# Nanobody variants against a halobacterial BsuPI domain

A methionine sits in a loop of the target, its flexible, nonpolar side chain flanked in sequence by an isoleucine and a glutamate. The target was an intracellular proteinase inhibitor BsuPI domain-containing protein from Halobacteria, and the binder was a 124-residue nanobody (VHH). All structures and binding effects described here were computed, and none was measured.

Target sequence: MTLESDVTATPGDGNVEFELTVRNPGDDPVDVTFRSGLKADFAVLEDDREIWRASDGRMFTQALQSETFESDSERAYSGGWPDPTPGYYTVVATLDIMEADVEARTDFSV

Starting nanobody: EVQVVESGGGLVQPGGSLRLSCAASGFSSDLIVQAMAWYRQAPGNQHERVAIIVSAGDTAYRDSVKGRFTISRDNAKNTGYLQMNSLKSEDTAVYYCATIVTTRSRPKKYKQYWGQGTQVTVSS

Backbone model:
């Protein structure tokens, strides 16, 4: 039971848009559990140091949510980094589930 | 060295009941149990989650078992239970318990420990 993931970073006018895509390439449905309304999170690293995280300072519903990734299905989860400074960075995107480690990384510049 | 052992399986007639137990042991002091879940697999069928209970007490069930199955746990004993009522032939499967843990230093790095399974057969 393995989920696949990828993240894109698209610099734009005054922000960087992130999209985490998570896919079930297997034949079996994959059930996942989110402990809160936080489903995906995005962290920006500079020289391997975390300088920003999307979830910082945010409040989330603390109710359990369960979702199923059917065979060959995928879901996308979005985030954004407002007012980035110019530089070279890495985004680390994670899906906040109990059933597997789902993480993707990509480098980008502003 | 976390060990998970299921018990309580057996042969039962349709409409009957069984109670499965999931005993987890071997926890170091750094491990925190976050959830227990029951899965099942029958020959020719996909591996599927039946129920999950998180440490805060919230539960989720597969639609096909809602109203018939109840998951619970005894936090003091690190033991989970699956009460299965109104059993049907399609409930025949090997049932597996998963114990989901983290460490204090990595509270979002989940690890799953599985038992070897217990057979449930619903047959007239």
């Amino acid at each position: 039971m393995t989920l696949e993931s990828d993240v894109t970073a698209t610099p734009g006018d005054g922000n960087v848009e992130f999209e985490l895509t998570v896919r079930n390439p297997g034949d079996d449905p994959v059930d996942v559990t989110f402990r809160s309304g936080l489903k995906a999170d995005f962290a920006v690293l500079e020289d391997d140091r975390e300088i920003w995280r999307a979830s910082d300072g945010r409040m989330f519903t603390q109710a359990l949510q369960s979702e199923t990734f059917e065979s060959d299905s995928e879901r996308a989860y979005s985030g954004g980094w407002p007012d980035p400074t110019p530089g070279y960075y890495t985004v680390v995107a994670t899906l906040d589930i109990m059933e597997a480690d789902v993480e993707a990384r990509t480098d980008f510049s502003v | 060295e976390v060990q998970v052992v299921e018990s309580g399986g057996g042969l039962v007639q349709p409409g009957g009941s069984l109670r499965l137990s999931c005993a987890a042991s071997g926890f170091s002091s750094d491990l925190i149990v976050q959830a227990m879940a029951w899965y099942r697999q029958a020959p020719g069928n996909q591996h599927e989650r039946v129920a999950i209970i998180v440490s805060a007490g919230d539960t989720a069930y597969r639609d096909s078992v809602k109203g018939r199955f109840t998951i619970s746990r005894d936090n003091a004993k690190n033991t989970g239970y699956l009460q299965m009522n109104s059993l049907k032939s399609e409930d025949t499967a090997v049932y597996y318990c998963a114990t989901i843990v983290t460490t204090r230093s990595r509270p979002k790095k989940y690890k799953q420990y599985w038992g070897q399974g217990t057979q449930v057969t619903v047959s007239s």

Numbering runs sequentially along each chain and follows no antibody scheme. In the starting model, binder residues V54, I100 and Y110 surrounded that methionine, M98, while Q34 and Y110 hydrogen-bonded to target R35. The nanobody's framework also took part: Q46 lay against the target loop from D27 to P29, and R49 formed a salt bridge with target E99. Each variant was compared with the parent sequence, meaning the best design at that point.

## P107E

P107E, in CDR3, was predicted to impair binding and was not kept. The proline had only grazed target R35, and the glutamate variant could not be placed reliably on the target, so the contacts did not explain the result. Proline restricts the backbone, and its removal may have loosened the loop.

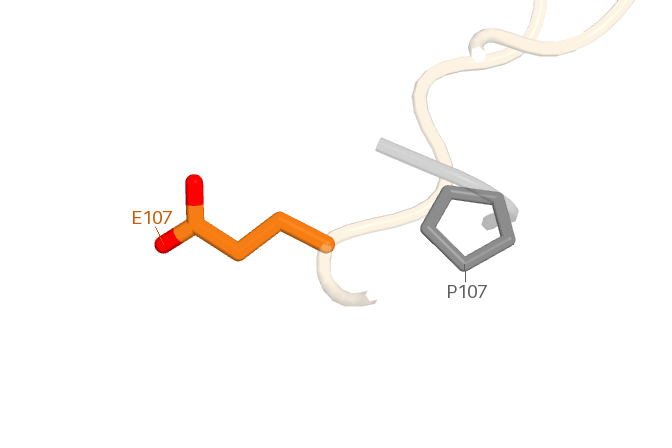
P107E with the variant laid onto the parent's pose, the old side chain in gray and the new in orange; target residues, blue in these close-ups, are too distant to be drawn here. Here and below, any dashes link polar atoms that lie close in one sampled model; the description keeps to bonds found in a majority of the models.

## I100W

The CDR3 variant I100W scored below the parent sequence. Isoleucine had rested against target M98, whereas the model with tryptophan gave no dependable arrangement. The much larger indole ring may have been hard to accommodate among these neighbours.

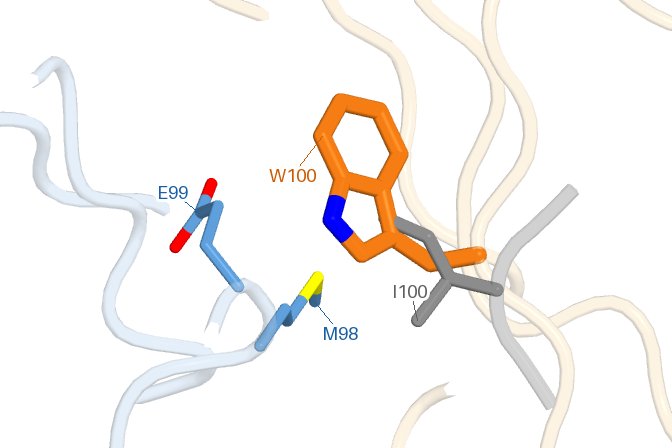
I100W with target M98 and E99.

## K108I

K108I was expected to reduce affinity, and the lysine stayed. This CDR3 residue had formed a salt bridge with target D96, which an uncharged isoleucine cannot do. Losing a positive charge beside an acidic surface was a plausible cause, although the variant's own contacts were uncertain.

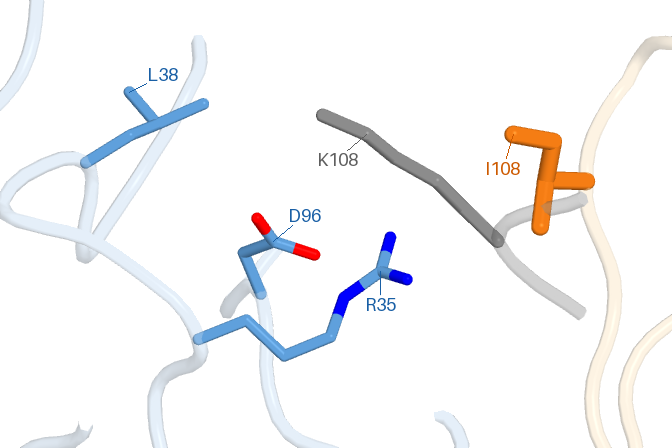
K108I laid onto the parent's pose, with target R35, L38 and D96.

## Q34T

In CDR1, Q34T was predicted to be harmful. Glutamine had hydrogen-bonded to target R35, and no trustworthy geometry emerged with threonine. Threonine is also polar, but it is shorter and branches close to the backbone, so it may have lacked the necessary reach.

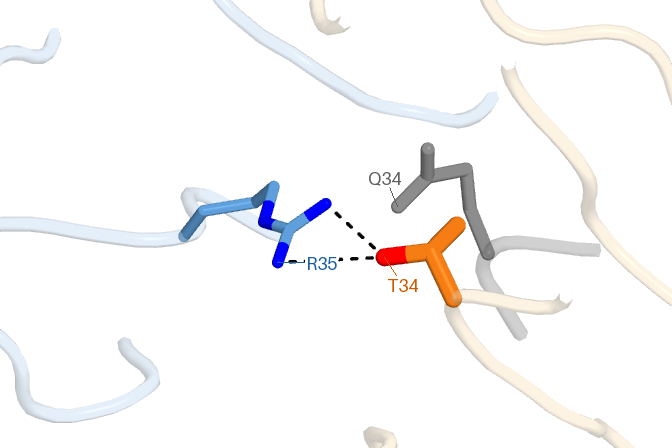
Q34T with target R35.

## Y110V

The CDR3 change Y110V was predicted to improve binding and became part of the parent sequence. Tyrosine had hydrogen-bonded to target R35 and lain against R35, I97 and M98. Valine kept the contact with M98 and settled farther along the target loop, against E99 and A100.

Binder Q34 also gained packing against target M98 and a hydrogen bond to its backbone. The smaller side chain probably allowed a closer fit around this loop, which would have outweighed the loss of the tyrosine's hydrogen bond.

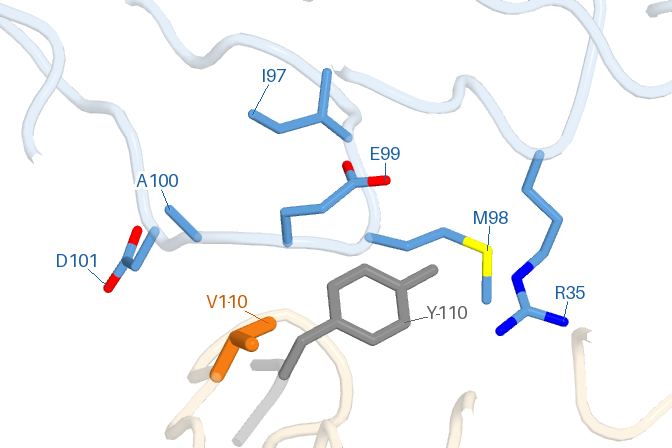
Y110V with target R35 and the loop from I97 to D101.

## V54Y

With V54Y in CDR2, the nanobody was expected to be a much weaker binder. Valine had nestled against target L64 and M98, a good chemical match for a compact hydrocarbon side chain. The tyrosine variant had no well-defined binding mode, perhaps because its long, hydroxyl-tipped ring crowded that patch. Valine was retained.

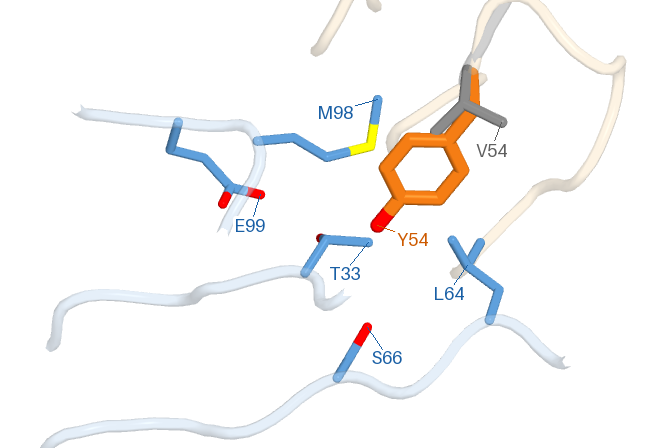
V54Y laid onto the parent's pose, with target T33, L64, S66, M98 and E99.

## I52T

I52T, also in CDR2, scored far below the parent sequence. Isoleucine had made only glancing contact with target T33 and E99, and the variant's placement was unresolved. Such light contacts did not account for so large an effect. The isoleucine may have supported neighbouring binder residues in a way that the smaller, more polar threonine could not.

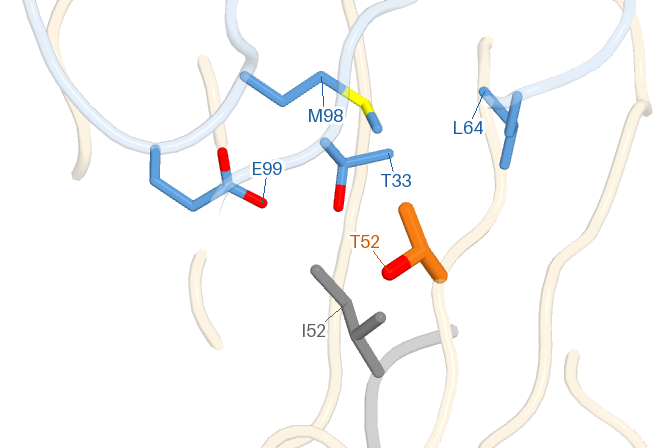
I52T with target T33, L64, M98 and E99.

## Q34P

Q34P was predicted to impair binding and was set aside. In this parent, the glutamine hydrogen-bonded to target R35 and the M98 backbone while also leaning on M98. Proline's side chain can form neither bond, and its ring may have altered the shape of CDR1, though the model was too uncertain to show this.

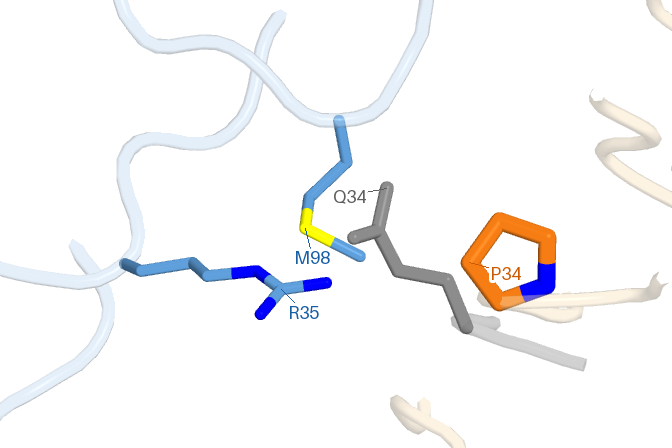
Q34P with target R35 and M98.

## A35F

The neighbouring CDR1 change, A35F, was expected to reduce affinity sharply. Alanine had just brushed target M98, and no reliable complex was obtained with phenylalanine. A light contact need not mean spare room: the ring may have collided with the target loop or with the nanobody's own side chains. Alanine stayed.

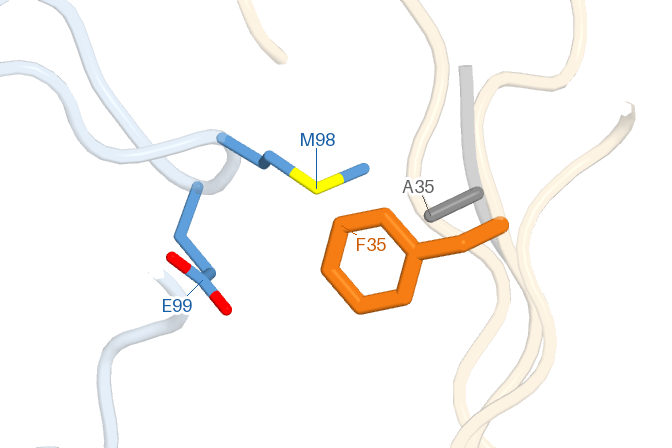
A35F with target M98 and E99.

## I100F

I100F was expected to enhance affinity and was carried forward alongside Y110V. In the parent, this CDR3 isoleucine lay against target E99. Phenylalanine preserved that contact and extended to target M1, which binder framework residue W114 now touched as well.

A flat ring is a good partner for methionine and for the nonpolar stem of glutamate, so broader packing was a likely explanation. Tryptophan may have been too large for the same role, but it had been tried with Y110 still present, so the two aromatics were not directly compared.

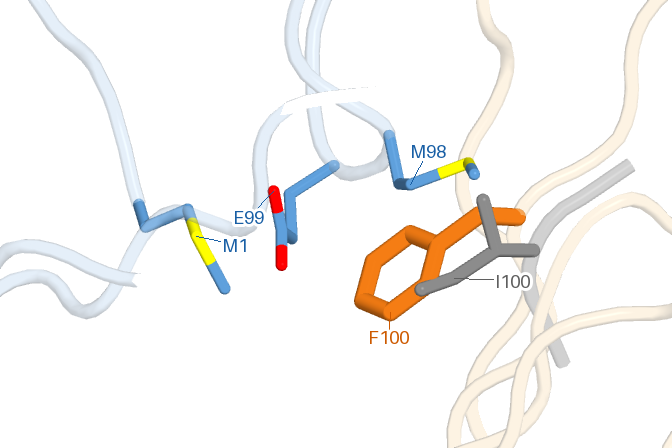
I100F with target M1, M98 and E99.

## A60I

A60I, in CDR2, scored above the parent sequence and joined I100F/Y110V. Alanine had scarcely reached target L64 and S66, whereas isoleucine made packing contacts with both. The added hydrocarbon probably filled space beside the leucine, extending the nonpolar contact that binder V54 already made there.

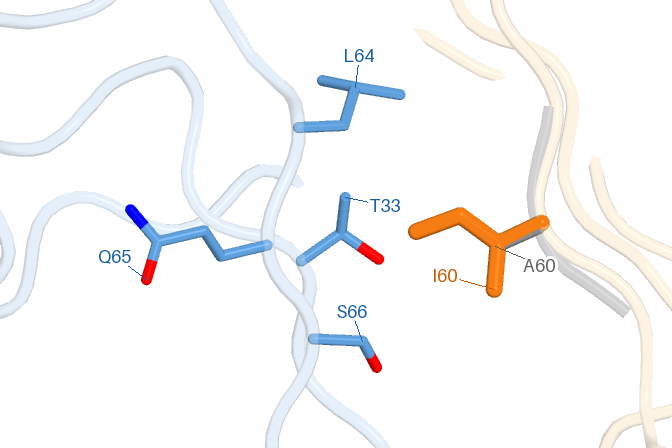
A60I with target T33, L64, Q65 and S66.

## Q34Y

Q34Y was predicted to be very harmful. Like glutamine, tyrosine lay against target M98 and hydrogen-bonded to its backbone, but the hydrogen bond to target R35 disappeared. Elsewhere, binder V110 lost its packing against target E99, and binder W114 came away from target M1. The ring appeared both to remove a useful polar contact and to disturb the wider fit, and glutamine was kept.

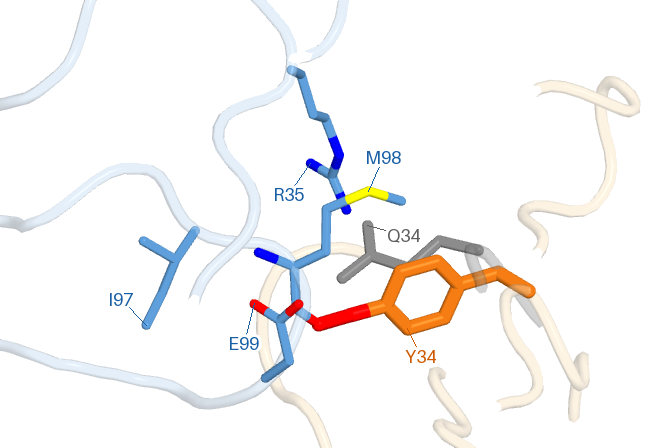
Q34Y with target R35, I97, M98 and E99.

## V110P

The V110P variant was expected to be a far weaker binder and was not adopted. Valine had covered target M98, E99 and A100, while proline kept only a marginal contact with M98. Binder Q34 lost its hydrogen bond to the M98 backbone. In the framework, Y39 lost its packing against target M1, and H47 its backbone hydrogen bond to target D28.

New contacts did form: binder R49 made a backbone hydrogen bond to target D31, binder I60 met target Q65, and binder K109 bonded to the backbone of target I97. The pattern suggested that proline had reshaped CDR3 and shifted the nanobody into a less favorable position.

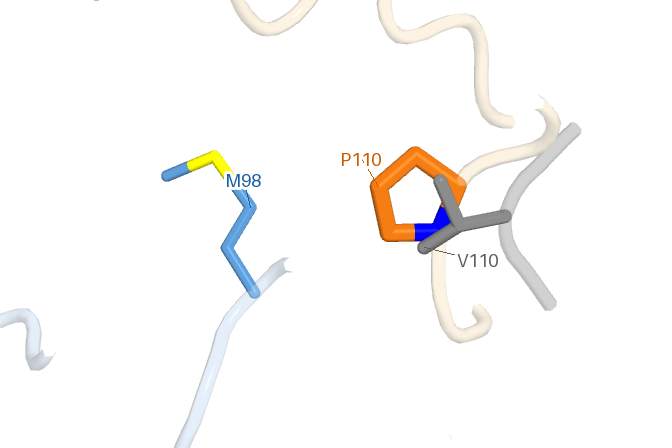
V110P with target M98, the parent binder laid onto the variant's pose.

## I60Q

I60Q was predicted to impair binding, so isoleucine remained. Glutamine still lay against target L64 and added hydrogen bonds to the L64 backbone and to target S66, but it gave up isoleucine's packing against S66. An amide must shed water to enter an interface, and the new bonds may not have repaid that cost.

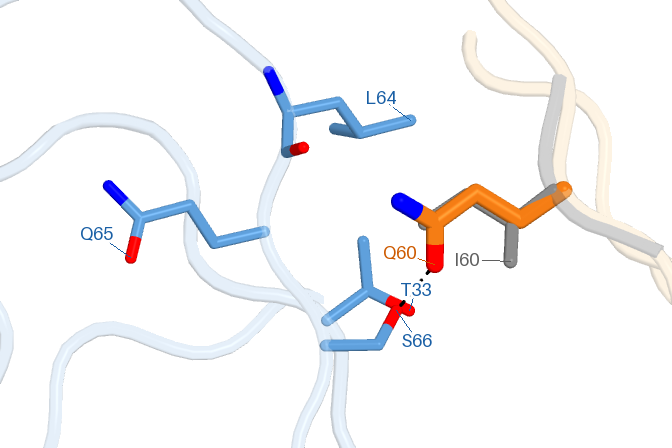
I60Q with target T33, L64, Q65 and S66.

## Q34W

Q34W scored far below the parent sequence. Tryptophan pressed against target R35 and M98 but reproduced neither the glutamine's hydrogen bond to R35 nor its bond to the M98 backbone. Together with the threonine, proline and tyrosine results, this suggested that the position depended on a slender polar side chain long enough to reach its partners.

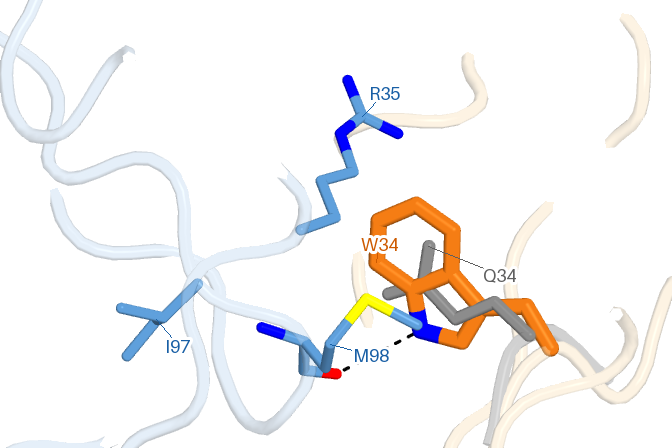
Q34W with target R35, I97 and M98.

## A56N

The CDR2 change A56N was predicted to be harmless but of no benefit, and the parent sequence was left as it was. Neither alanine nor asparagine made a persistent contact with the target, consistent with a position outside the interface.

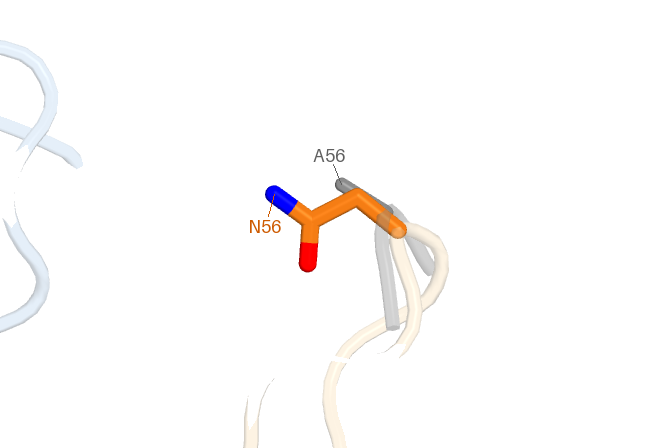
A56N, with no target residue near enough to be drawn.

## I60N

I60N was expected to reduce affinity greatly and was not kept. Asparagine hydrogen-bonded to target S66 but lost the packing that isoleucine had made against both L64 and S66. The longer glutamine had still reached L64 and had suffered less, which pointed to contact with that leucine as the main contribution of this position.

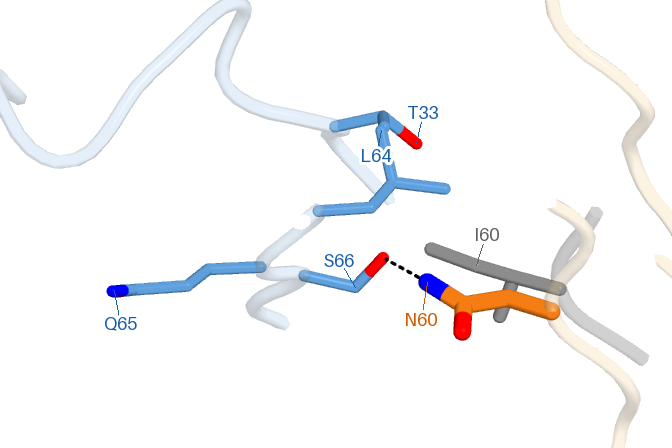
I60N with target T33, L64, Q65 and S66.

## A60I/I100F/Y110V

The best design of the series combined A60I/I100F/Y110V. It was expected to be a much stronger binder than the starting nanobody, and its interface was modelled with confidence.

Final sequence: EVQVVESGGGLVQPGGSLRLSCAASGFSSDLIVQAMAWYRQAPGNQHERVAIIVSAGDTIYRDSVKGRFTISRDNAKNTGYLQMNSLKSEDTAVYYCATFVTTRSRPKKVKQYWGQGTQVTVSS

In this model, binder Q34, V54 and V110 surrounded target M98, while V54 and I60 shared target L64. Target E99 lay against binder F100 and V110, formed a salt bridge with R49, and hydrogen-bonded through its backbone to Q112. Target M1 was contacted by binder Y39 and W114, although its earlier contact with F100 was no longer evident. Binder K108, initially paired with target D96, now sat near the like-charged target R53, so the K108I result may not apply to this design.

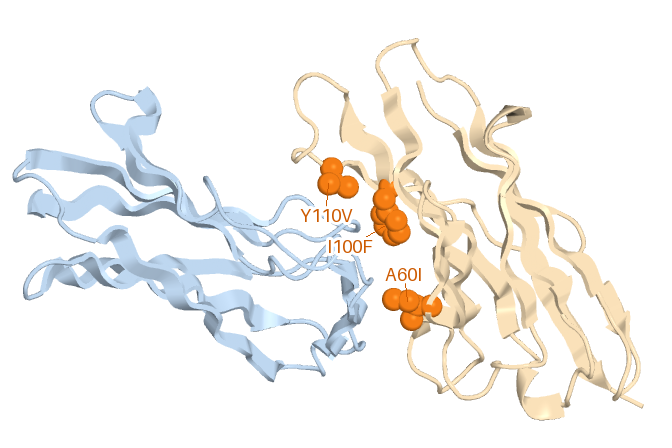
The whole final complex, with the target in pale blue, the binder in pale orange and the side chains that differ from the start as orange spheres.

## What this target wants from a binder

The predictions favored close nonpolar packing around target L64 and the loop from M98 to A100. On the binder, this meant compact valines at 54 and 110, isoleucine at 60 to reach L64, and phenylalanine at 100 against E99. The main polar preference was glutamine at 34, which linked target R35 to the M98 backbone and ranked above every replacement tried. Binder Y39, Q46, H47, R49 and W114 extended the modelled interface across the framework, though none of them was varied.

The predictions disfavored aromatic bulk at binder positions 34, 35 and 54, proline at 34 and 110, and the polar replacements tried for isoleucine at 52 and 60. In the starting background, they also disfavored tryptophan at 100, glutamate in place of P107 and isoleucine in place of K108. Hydrogen bonds appeared valuable at position 34, but at 60 and 110 the models preferred a well-fitted hydrocarbon side chain to the hydrogen-bonding alternatives.